A binder for this site on a PaaI family thioesterase from a Clostridiaceae bacterium faced a mixed surface, with valines, leucine and isoleucines lying among glutamates and lysines. Covering the greasy side chains without stranding the charged ones away from water was the chemical problem. All structures, and every verdict on whether binding rose, fell or held, came from calculation rather than experiment.

Target sequence: MKKIKSSEYISVAEVSDELSIPVDQFSARFGIYVIEKGTDQSSVGLEIKSDYKNPLGAVHGGLITTLIDMAAGVAANSEGDVATTLNMTTHFIKAATESKILEATATVMHSGRTTSVYNVTVTDERDRLIAGATVTYFKFGRKWSDQVVTDS

Starting binder: SEEEEVADIIFAFLRLAHRFQVKGEEVDEEALDELLEEFEKRVKDPKLIEKFKRLVNRLKKLIRAAE

Predicted starting complex, target first:
């Protein structure tokens, strides 16, 4: 099967611009998009642009942690609980110097009444492991359906 | 709301594009047709419908070229 060159990909940025959609501005500005949404596992993608890189040519670690937080957040939010990030521990494994797309996959380690814990792995389009993380969320004990809040 | 439903359709399109373009997974063109139909039901602006249709057709072309 013939592989598609990344230069031919349909990008999140061009879809957002073309359709003028009021999607989450933070995600749209960085080109972050949801790939899979579920309670046990969620994943998000990040399209790499040249201005996301530090002077050494690697994707900024802060942007990688943002991707990690969003992956875990999609999973945590899928049950409708109002929650916030309590703790995140990230291990950067490999510099993302030639990666075109990063994917963060969050899997549930624990989901209780007051806390949820997720394991998150970040891989690129060549299945290289870029980072691993553990994310803990605190649940406020309320549902989004009980309040008027902005969707995350 | 209609805006949230339209956003959901576009994110579903982006998800299918990612699965095909990056993961190398097969994507059913009928799923793309269904997204376009759902988009057309909710969106009134004909210019916006044409823009989404072009994106759908572009992804279909990429799928066919990879076969």
């Amino acid at each position: 099967m013939k592989k598609i060159k990344s230069s031919e990909y349909i990008s999140v940025a061009e879809v957002s611009d073309e359709l003028s959609i009021p999607v989450d501005q933070f995600s749209a500005r960085f080109g972050i998009y949801v790939i899979e949404k579920g309670t046990d596992q969620s994943s998000v993608g990040l399209e790499i642009k040249s201005d996301y890189k530090n002077p050494l040519g690697a994707v900024h670690g802060g942007l990688i942690t943002t991707l990690i937080d969003m992956a875990a957040g999609v999973a945590a939010n899928s049950e409708g609980d109002v929650a916030t990030t309590l703790n995140m521990t990230t291990h950067f494994i490999k510099a993302a110097t030639e990666s075109k797309i990063l994917e963060a996959t969050a899997t549930v380690m624990h989901s209780g009444r007051t806390t949820s814990v997720y394991n998150v792995t970040v891989t690129d389009e060549r299945d290289r492991l870029i980072a691993g993380a553990t994310v803990t969320y605190f649940k406020f004990g309320r549902k989004w359906s009980d309040q008027v809040v902005t969707d995350s | 709301s209609e805006e949230e439903e339209v956003a959901d359709i576009i994110f579903a399109f982006l998800r299918l594009a990612h699965r095909f373009q990056v993961k190398g997974e097969e994507v059913d063109e009928e799923a793309l047709d269904e997204l376009l139909e759902e988009f057309e039901k909710r969106v009134k602006d004909p210019k916006l419908i044409e823009k989404f249709k072009r994106l759908v057709n572009r992804l279909k072309k990429l799928i066919r070229a990879a076969e």

The helical starting binder had no reliably predicted position on the target. Each variant was compared with the reference, the best design up to that point.

## Variant 1

Binder phenylalanine 11 went to tyrosine, lysine 23 to arginine, arginine 42 to tyrosine and leucine 59 to phenylalanine. Predicted affinity increased, and this became the reference.

A defined complex emerged. On the binder's first helix, Tyr11 lay against target Val23 and Gln25, while Arg23 formed salt bridges with target Glu36 and Glu103 and a hydrogen bond to Ser43, a good use of its broad, positive guanidinium group. Phe59, on the third helix, met target Ile10, and Tyr42 made no lasting contact. Their individual contributions could not be separated.

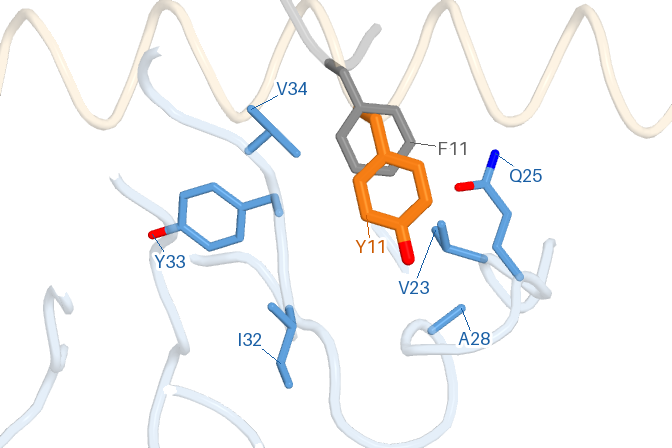
Phenylalanine 11 to tyrosine near target Val23 and Gln25, with the old side chain gray, the new one orange and target residues blue. Only one of the repeated predictions is pictured each time, with dashes for its possible hydrogen bonds; some don't hold up in repeat predictions, and the text doesn't count them.

## Variant 2

Changing binder leucine 14 and phenylalanine 20 to methionine, arginine 23 to lysine and phenylalanine 52 to tyrosine sharply reduced predicted binding.

No dependable pose remained, so the new contacts were unknown. Leu14 had rested on target Val12 and Val15, and Phe52 on target Leu19, while Phe20 had no steady partner. Lysine kept the charge at position 23 but may have been unable to span the same glutamates.

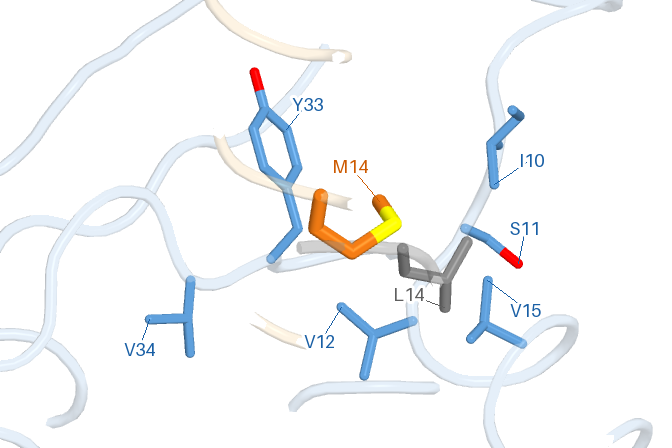
Leucine 14 to methionine, with target Ile10, Val12 and Val15.

## Variant 3

With binder leucine 14 changed to isoleucine, lysine 53 to glutamate and leucine 55 to asparagine, the design was expected to be a much weaker binder.

Its placement became uncertain. The leucines had covered target Val12, Val15 and Leu19, whereas Lys53 had no regular target contact. Altered packing or the charge reversal could have contributed, but the contacts identified no single cause.

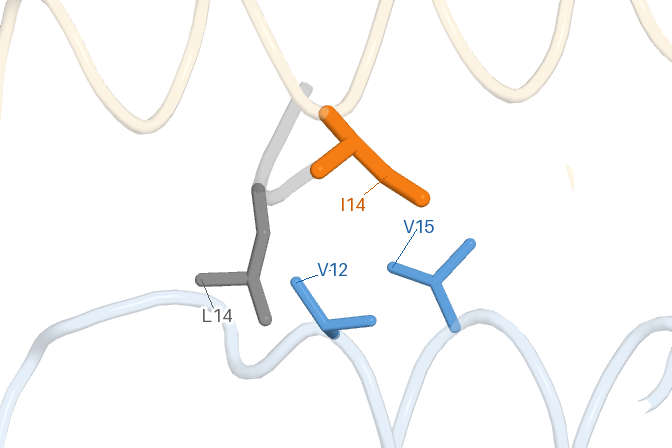
Leucine 14 to isoleucine beside target Val12 and Val15.

## Variant 4

Binder alanine 7 to leucine, on its own, was strongly disfavored by the calculation.

Ala7, early in the first helix, had only grazed target Gln25, and the variant could not be placed reliably. This particular arrangement of the helices may have left too little room for a larger side chain.

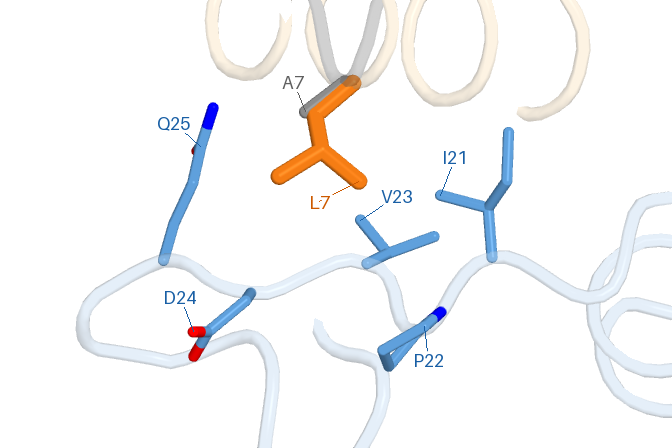
Alanine 7 to leucine, overlaid on the reference pose near target Pro22 and Gln25.

## Variant 5

Binder leucine 14 became glycine, histidine 18 tryptophan, glycine 24 arginine and leucine 62 asparagine. Predicted affinity fell steeply, leaving no clear binding position.

His18 had hydrogen-bonded to target Tyr33 and Glu103 and leaned on Ile35, a fit that bulky tryptophan might not reproduce. Glycine removed the side chain covering target Val12 and Val15, and asparagine shortened the one against target Glu8 and Ile10. Gly24, in a loop, had just brushed target Lys2.

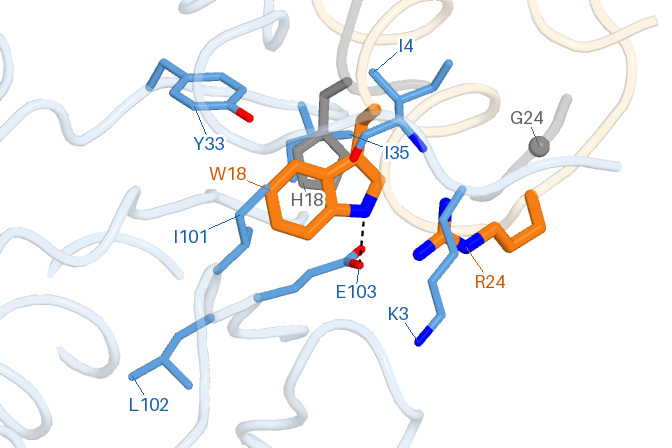
Histidine 18 to tryptophan and glycine 24 to arginine, with target Lys3, Tyr33, Ile35 and Glu103.

## Variant 6

The calculation heavily disfavored binder leucine 14 to isoleucine combined with phenylalanine 39 to tyrosine, leucine 48 to lysine and arginine 54 to lysine.

The complex lost definition. Leu48 had sat against target Leu19, which Phe39 touched lightly, so a charge beside that hydrocarbon was a plausible cost. Position 14 was reshaped at the target's valines, and Arg54 had no persistent contact to lose.

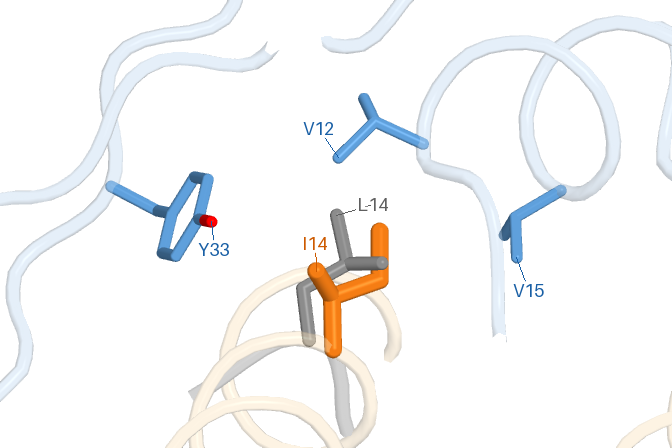
Leucine 14 to isoleucine, superimposed on the reference pose with target Val12, Val15 and Tyr33.

## Variant 7

Binder phenylalanine 20 to leucine, glutamine 21 to lysine, valine 22 to glutamate and arginine 58 to glutamine together gave a large decrease in predicted affinity.

No trustworthy pose was found. Gln21 had hydrogen-bonded to the backbone of target Ile10, and Arg58 to that of Tyr9 while also pairing with target Glu14. Val22 had nestled against target Ile4, Ile101 and Glu125, where a glutamate would probably be repelled or poorly solvated. Phe20 had not engaged the target steadily.

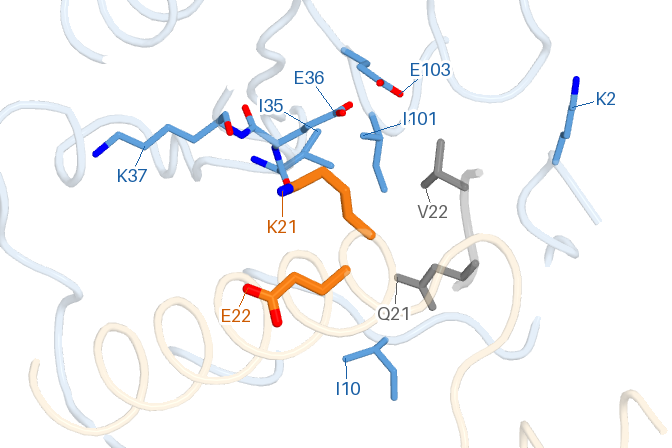
Glutamine 21 to lysine and valine 22 to glutamate, laid onto the reference pose with target Ile10, Ile101 and Glu103.

## Variant 8

Mutating binder arginine 15 to phenylalanine, glutamine 21 to isoleucine, phenylalanine 52 to valine and leucine 55 to glutamate greatly reduced predicted binding.

The pose was again unresolved. Arg15 had lain along target Val34 and Ile35. Isoleucine could not replace the side-chain hydrogen bond of Gln21, valine offered target Leu19 less surface, and glutamate put a charge where Leu55 had covered target Val15 and Leu19. Any of these might have mattered.

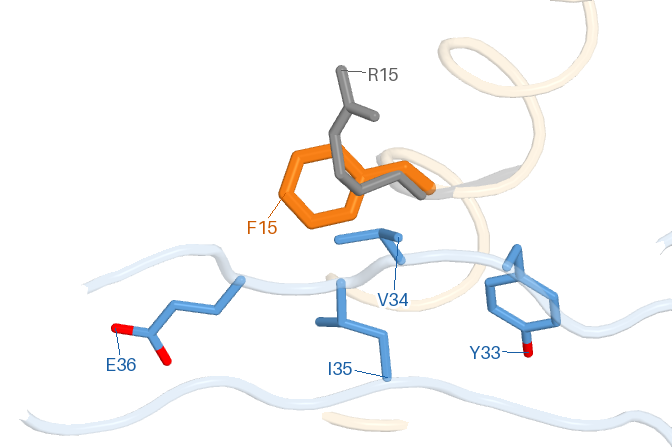
Arginine 15 to phenylalanine, overlaid on the reference pose beside target Val34 and Ile35.

## Variant 9

The single mutation of binder leucine 55 to isoleucine improved predicted binding and was carried forward.

Ile55 kept the third helix's contacts with target Val15 and Leu19 and also reached Glu18. Elsewhere, binder Val6 gained contact with target Ile21. Moving the branch closer to the backbone apparently gave a better fit with no change in size.

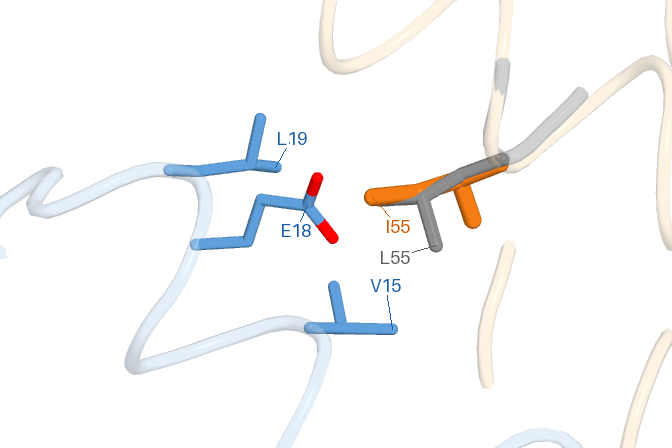
Leucine 55 to isoleucine among target Val15, Glu18 and Leu19.

## Variant 10

Binder arginine 23 to leucine, also made alone, was expected to give a far weaker binder.

Leucine could supply neither the salt bridges to target Glu36 and Glu103 nor the hydrogen bond to Ser43, and the model no longer settled on a pose. This was direct evidence that the prediction depended on Arg23, most likely through these polar interactions.

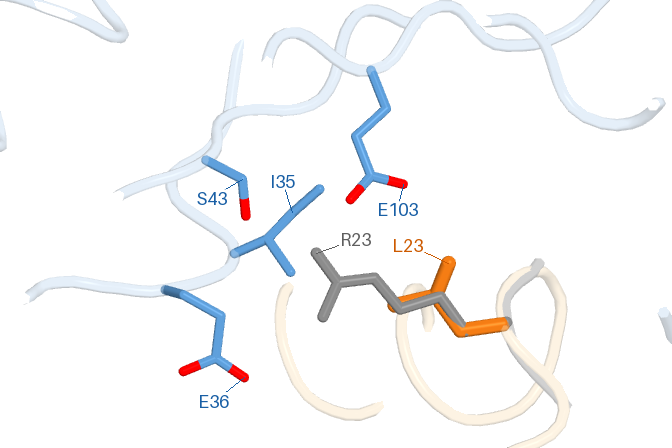
Arginine 23 to leucine, superimposed on the reference pose with target Glu36, Ser43 and Glu103.

## Variant 11

Binder glutamate 3 went to glutamine, arginine 19 to histidine, arginine 23 to alanine and lysine 51 to isoleucine. Predicted affinity dropped markedly.

Losing Arg23 from the target's glutamates could have sufficed to explain the uncertain pose. Isoleucine also lacked the amine with which Lys51 had hydrogen-bonded to the backbone of target Glu18. Glu3 and Arg19 had only skimmed target Pro22 and Ile35, respectively.

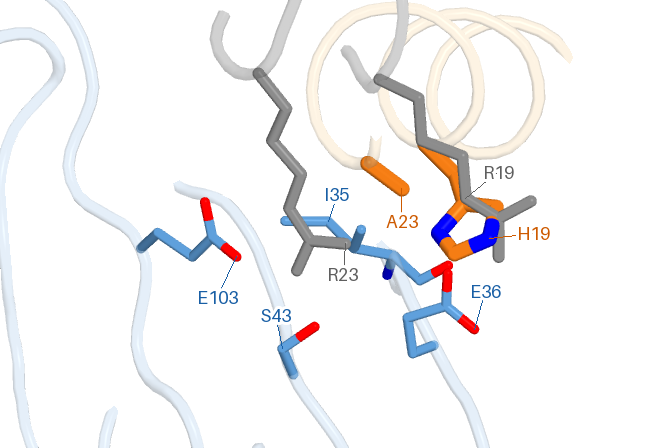
Arginine 23 to alanine and arginine 19 to histidine, laid onto the reference pose with target Ile35, Glu36 and Glu103.

## Variant 12

A variant with binder glutamate 3 to arginine, arginine 19 to isoleucine, valine 22 to methionine and isoleucine 55 to alanine was strongly disfavored computationally.

It had no well-defined placement. Positions 3 and 19 had been marginal contacts, so the likelier costs were a longer side chain against target Ile101 and Glu125 and a tiny one against target Val15, Glu18 and Leu19.

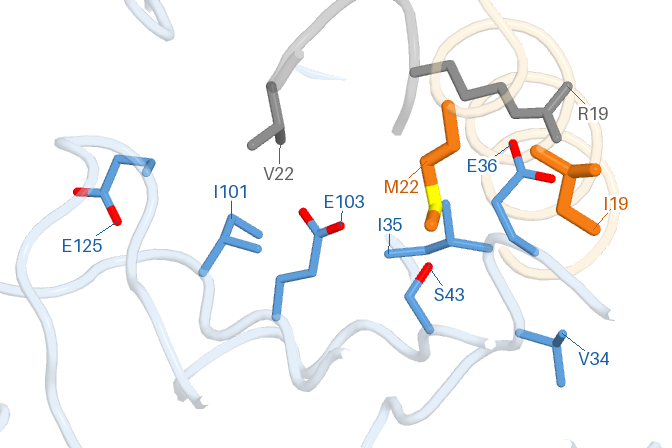
Valine 22 to methionine and arginine 19 to isoleucine, overlaid on the reference pose with target Ile35, Ile101 and Glu125.

## Variant 13

Predicted binding was much reduced when binder valine 6 became tyrosine, arginine 15 methionine, valine 22 asparagine and arginine 23 isoleucine.

Val6, Arg15 and Val22 had touched target Ile21, Ile35 and Ile101, respectively. With no reliable pose, their replacements could not be assessed, and the missing charge at position 23 again offered a sufficient explanation.

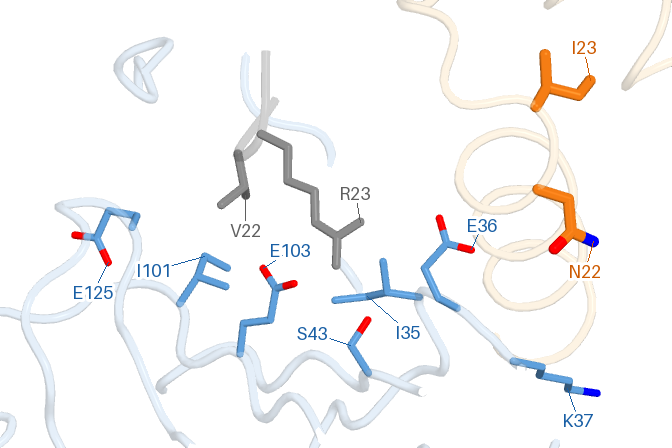
Arginine 23 to isoleucine and valine 22 to asparagine, superimposed on the reference pose with target Glu36, Ile101 and Glu103.

## Variant 14

Binder leucine 14 to isoleucine, alanine 17 to leucine and isoleucine 55 to asparagine produced a large increase in predicted affinity, making this the reference.

The binder shifted. Ile14 kept target Val12 and Val15 and added Ser16, while position 17 left target Ile10 to cover the same valines. Asn55 gave up target Leu19, stayed on Val15 and hydrogen-bonded to Glu18. Binder Phe13 gained target Val15, Tyr11 traded target Val23 and Tyr33 for Ile21 and Val34, and Val6 lost target Ile21.

Ile14 and Asn55 had both been in variant 3, which had Ala17 and Glu53. Leu17 may have supplied packing that let them work, although retaining Lys53 could also have mattered.

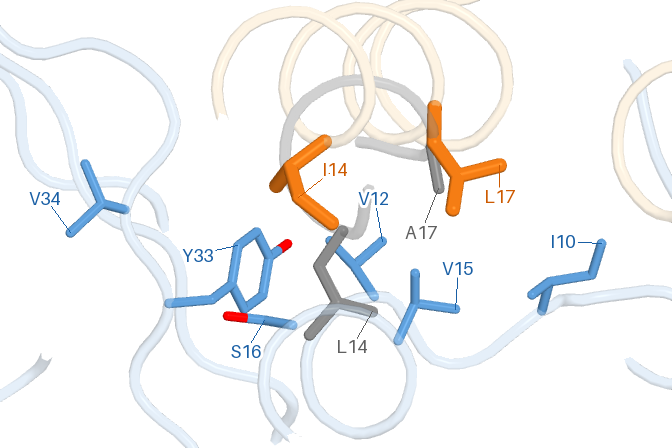
Leucine 14 to isoleucine and alanine 17 to leucine, with target Ile10, Val12, Val15 and Ser16.

## Variant 15

The calculation favored binder glutamate 2 to asparagine, alanine 7 to leucine, isoleucine 10 to alanine and phenylalanine 39 to tyrosine, and all were retained.

Position 7, which had barely reached target Ile21, now rested on Pro22. Ala10 still touched target Leu19 and Ile21, and binder Phe13 and Ile14 gained those respective partners, perhaps because alanine allowed a closer approach. Binder Arg15 lost a hydrogen bond to the backbone of target Ile35, and the Gly24 backbone lost one to target Lys3. Positions 2 and 39 still lacked steady contacts.

Leu7 had been disfavored in variant 4, so the shifted pose or the smaller Ala10 may have made room for it.

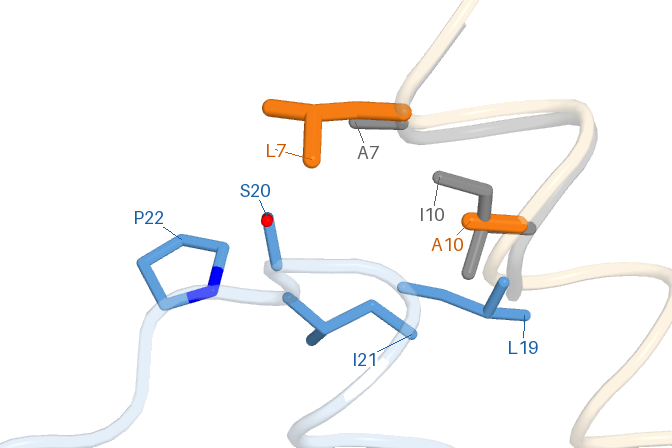
Isoleucine 10 to alanine and alanine 7 to leucine beside target Leu19, Ile21 and Pro22.

## Variant 16

Binder alanine 10 to arginine, phenylalanine 13 to isoleucine, valine 22 to methionine and leucine 62 to lysine were together expected to weaken binding severely.

The pose became unreliable. Arginine brought bulk and charge toward target Leu19 and Ile21, and isoleucine removed the ring covering target Val15 and Leu19. Methionine might have crowded target Ile101, while lysine replaced a hydrophobic partner of target Ile10.

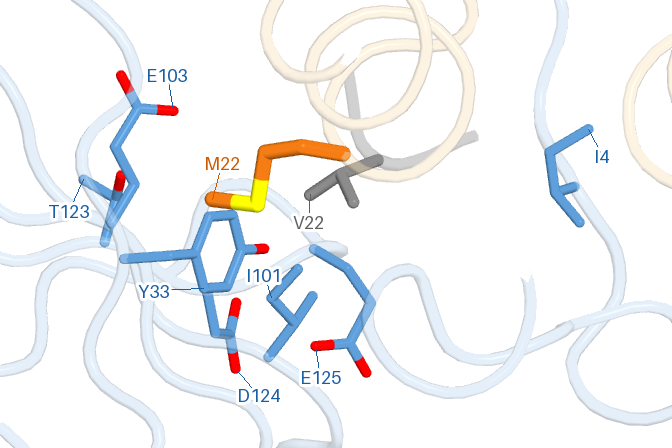
Valine 22 to methionine near target Ile4, Ile101 and Glu125.

## Variant 17

Binder tyrosine 11 became tryptophan, isoleucine 14 glycine, valine 22 threonine and alanine 65 glycine. Predicted affinity decreased substantially, and no firm pose remained.

Glycine stripped away the side chain contacting target Val12, Val15, Ser16 and Ile21, and both glycines could have loosened the helices. Tryptophan enlarged the ring against target Ile21, Val34 and Lys37, and threonine brought a hydroxyl toward target Ile101. Ala65 had scarcely touched target Lys5 and Glu8.

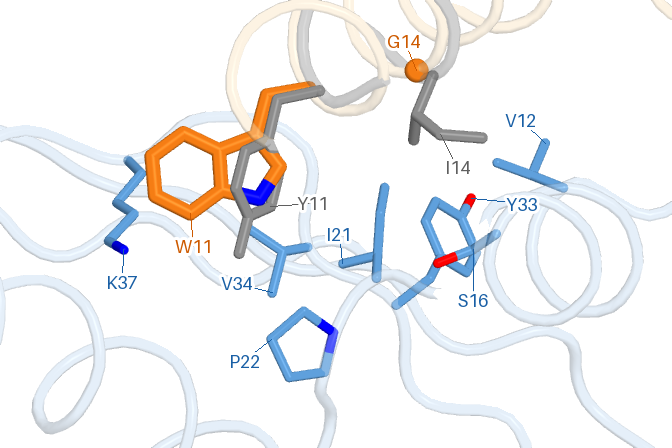
Tyrosine 11 to tryptophan and isoleucine 14 to glycine, laid onto the reference pose with target Val12, Ile21 and Val34.

## The resulting design

Variant 15 was the best overall, with a confidently modelled interface and far better predicted binding than the start.

Final sequence: SNEEEVLDIAYAFIRLLHRFQVRGEEVDEEALDELLEEYEKYVKDPKLIEKFKRNVNRFKKLIRAAE

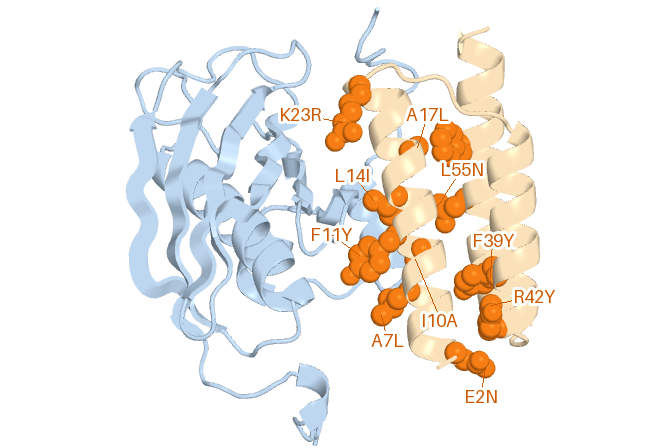
The final complex, with the target pale blue, the binder pale orange and side chains that differ from the start as orange spheres.

## What the target wants

The predictions favored a hydrophobic face on the binder's first helix against target Val12, Val15, Leu19, Ile21 and Pro22. It comprised aliphatic Leu7, Ile14 and Leu17, aromatic Tyr11 and Phe13, and small Ala10. From the third helix, Phe52 covered target Leu19, and Arg58 and Leu62 covered target Ile10.

Around this face, they favored matched polar groups. Binder Arg23 paired with target Glu103 and was the best-supported requirement. Binder Arg19 paired with target Glu36, His18 hydrogen-bonded to target Tyr33 and Glu103, and Gln21 to the backbone of target Ile10. Binder Arg54 and Asn55 engaged target Glu18, and compact Val22 fitted against target Ile101 and Glu125.

The calculations argued against replacing Arg23. Less conclusively, since these mutations came in groups, they disfavored replacing Val22, placing glycine at binder position 14 and introducing charges against the hydrophobic patch. Leu7, Ile14 and Asn55 each appeared in both disfavored and favored variants, so their predicted value depended on the rest of the binder.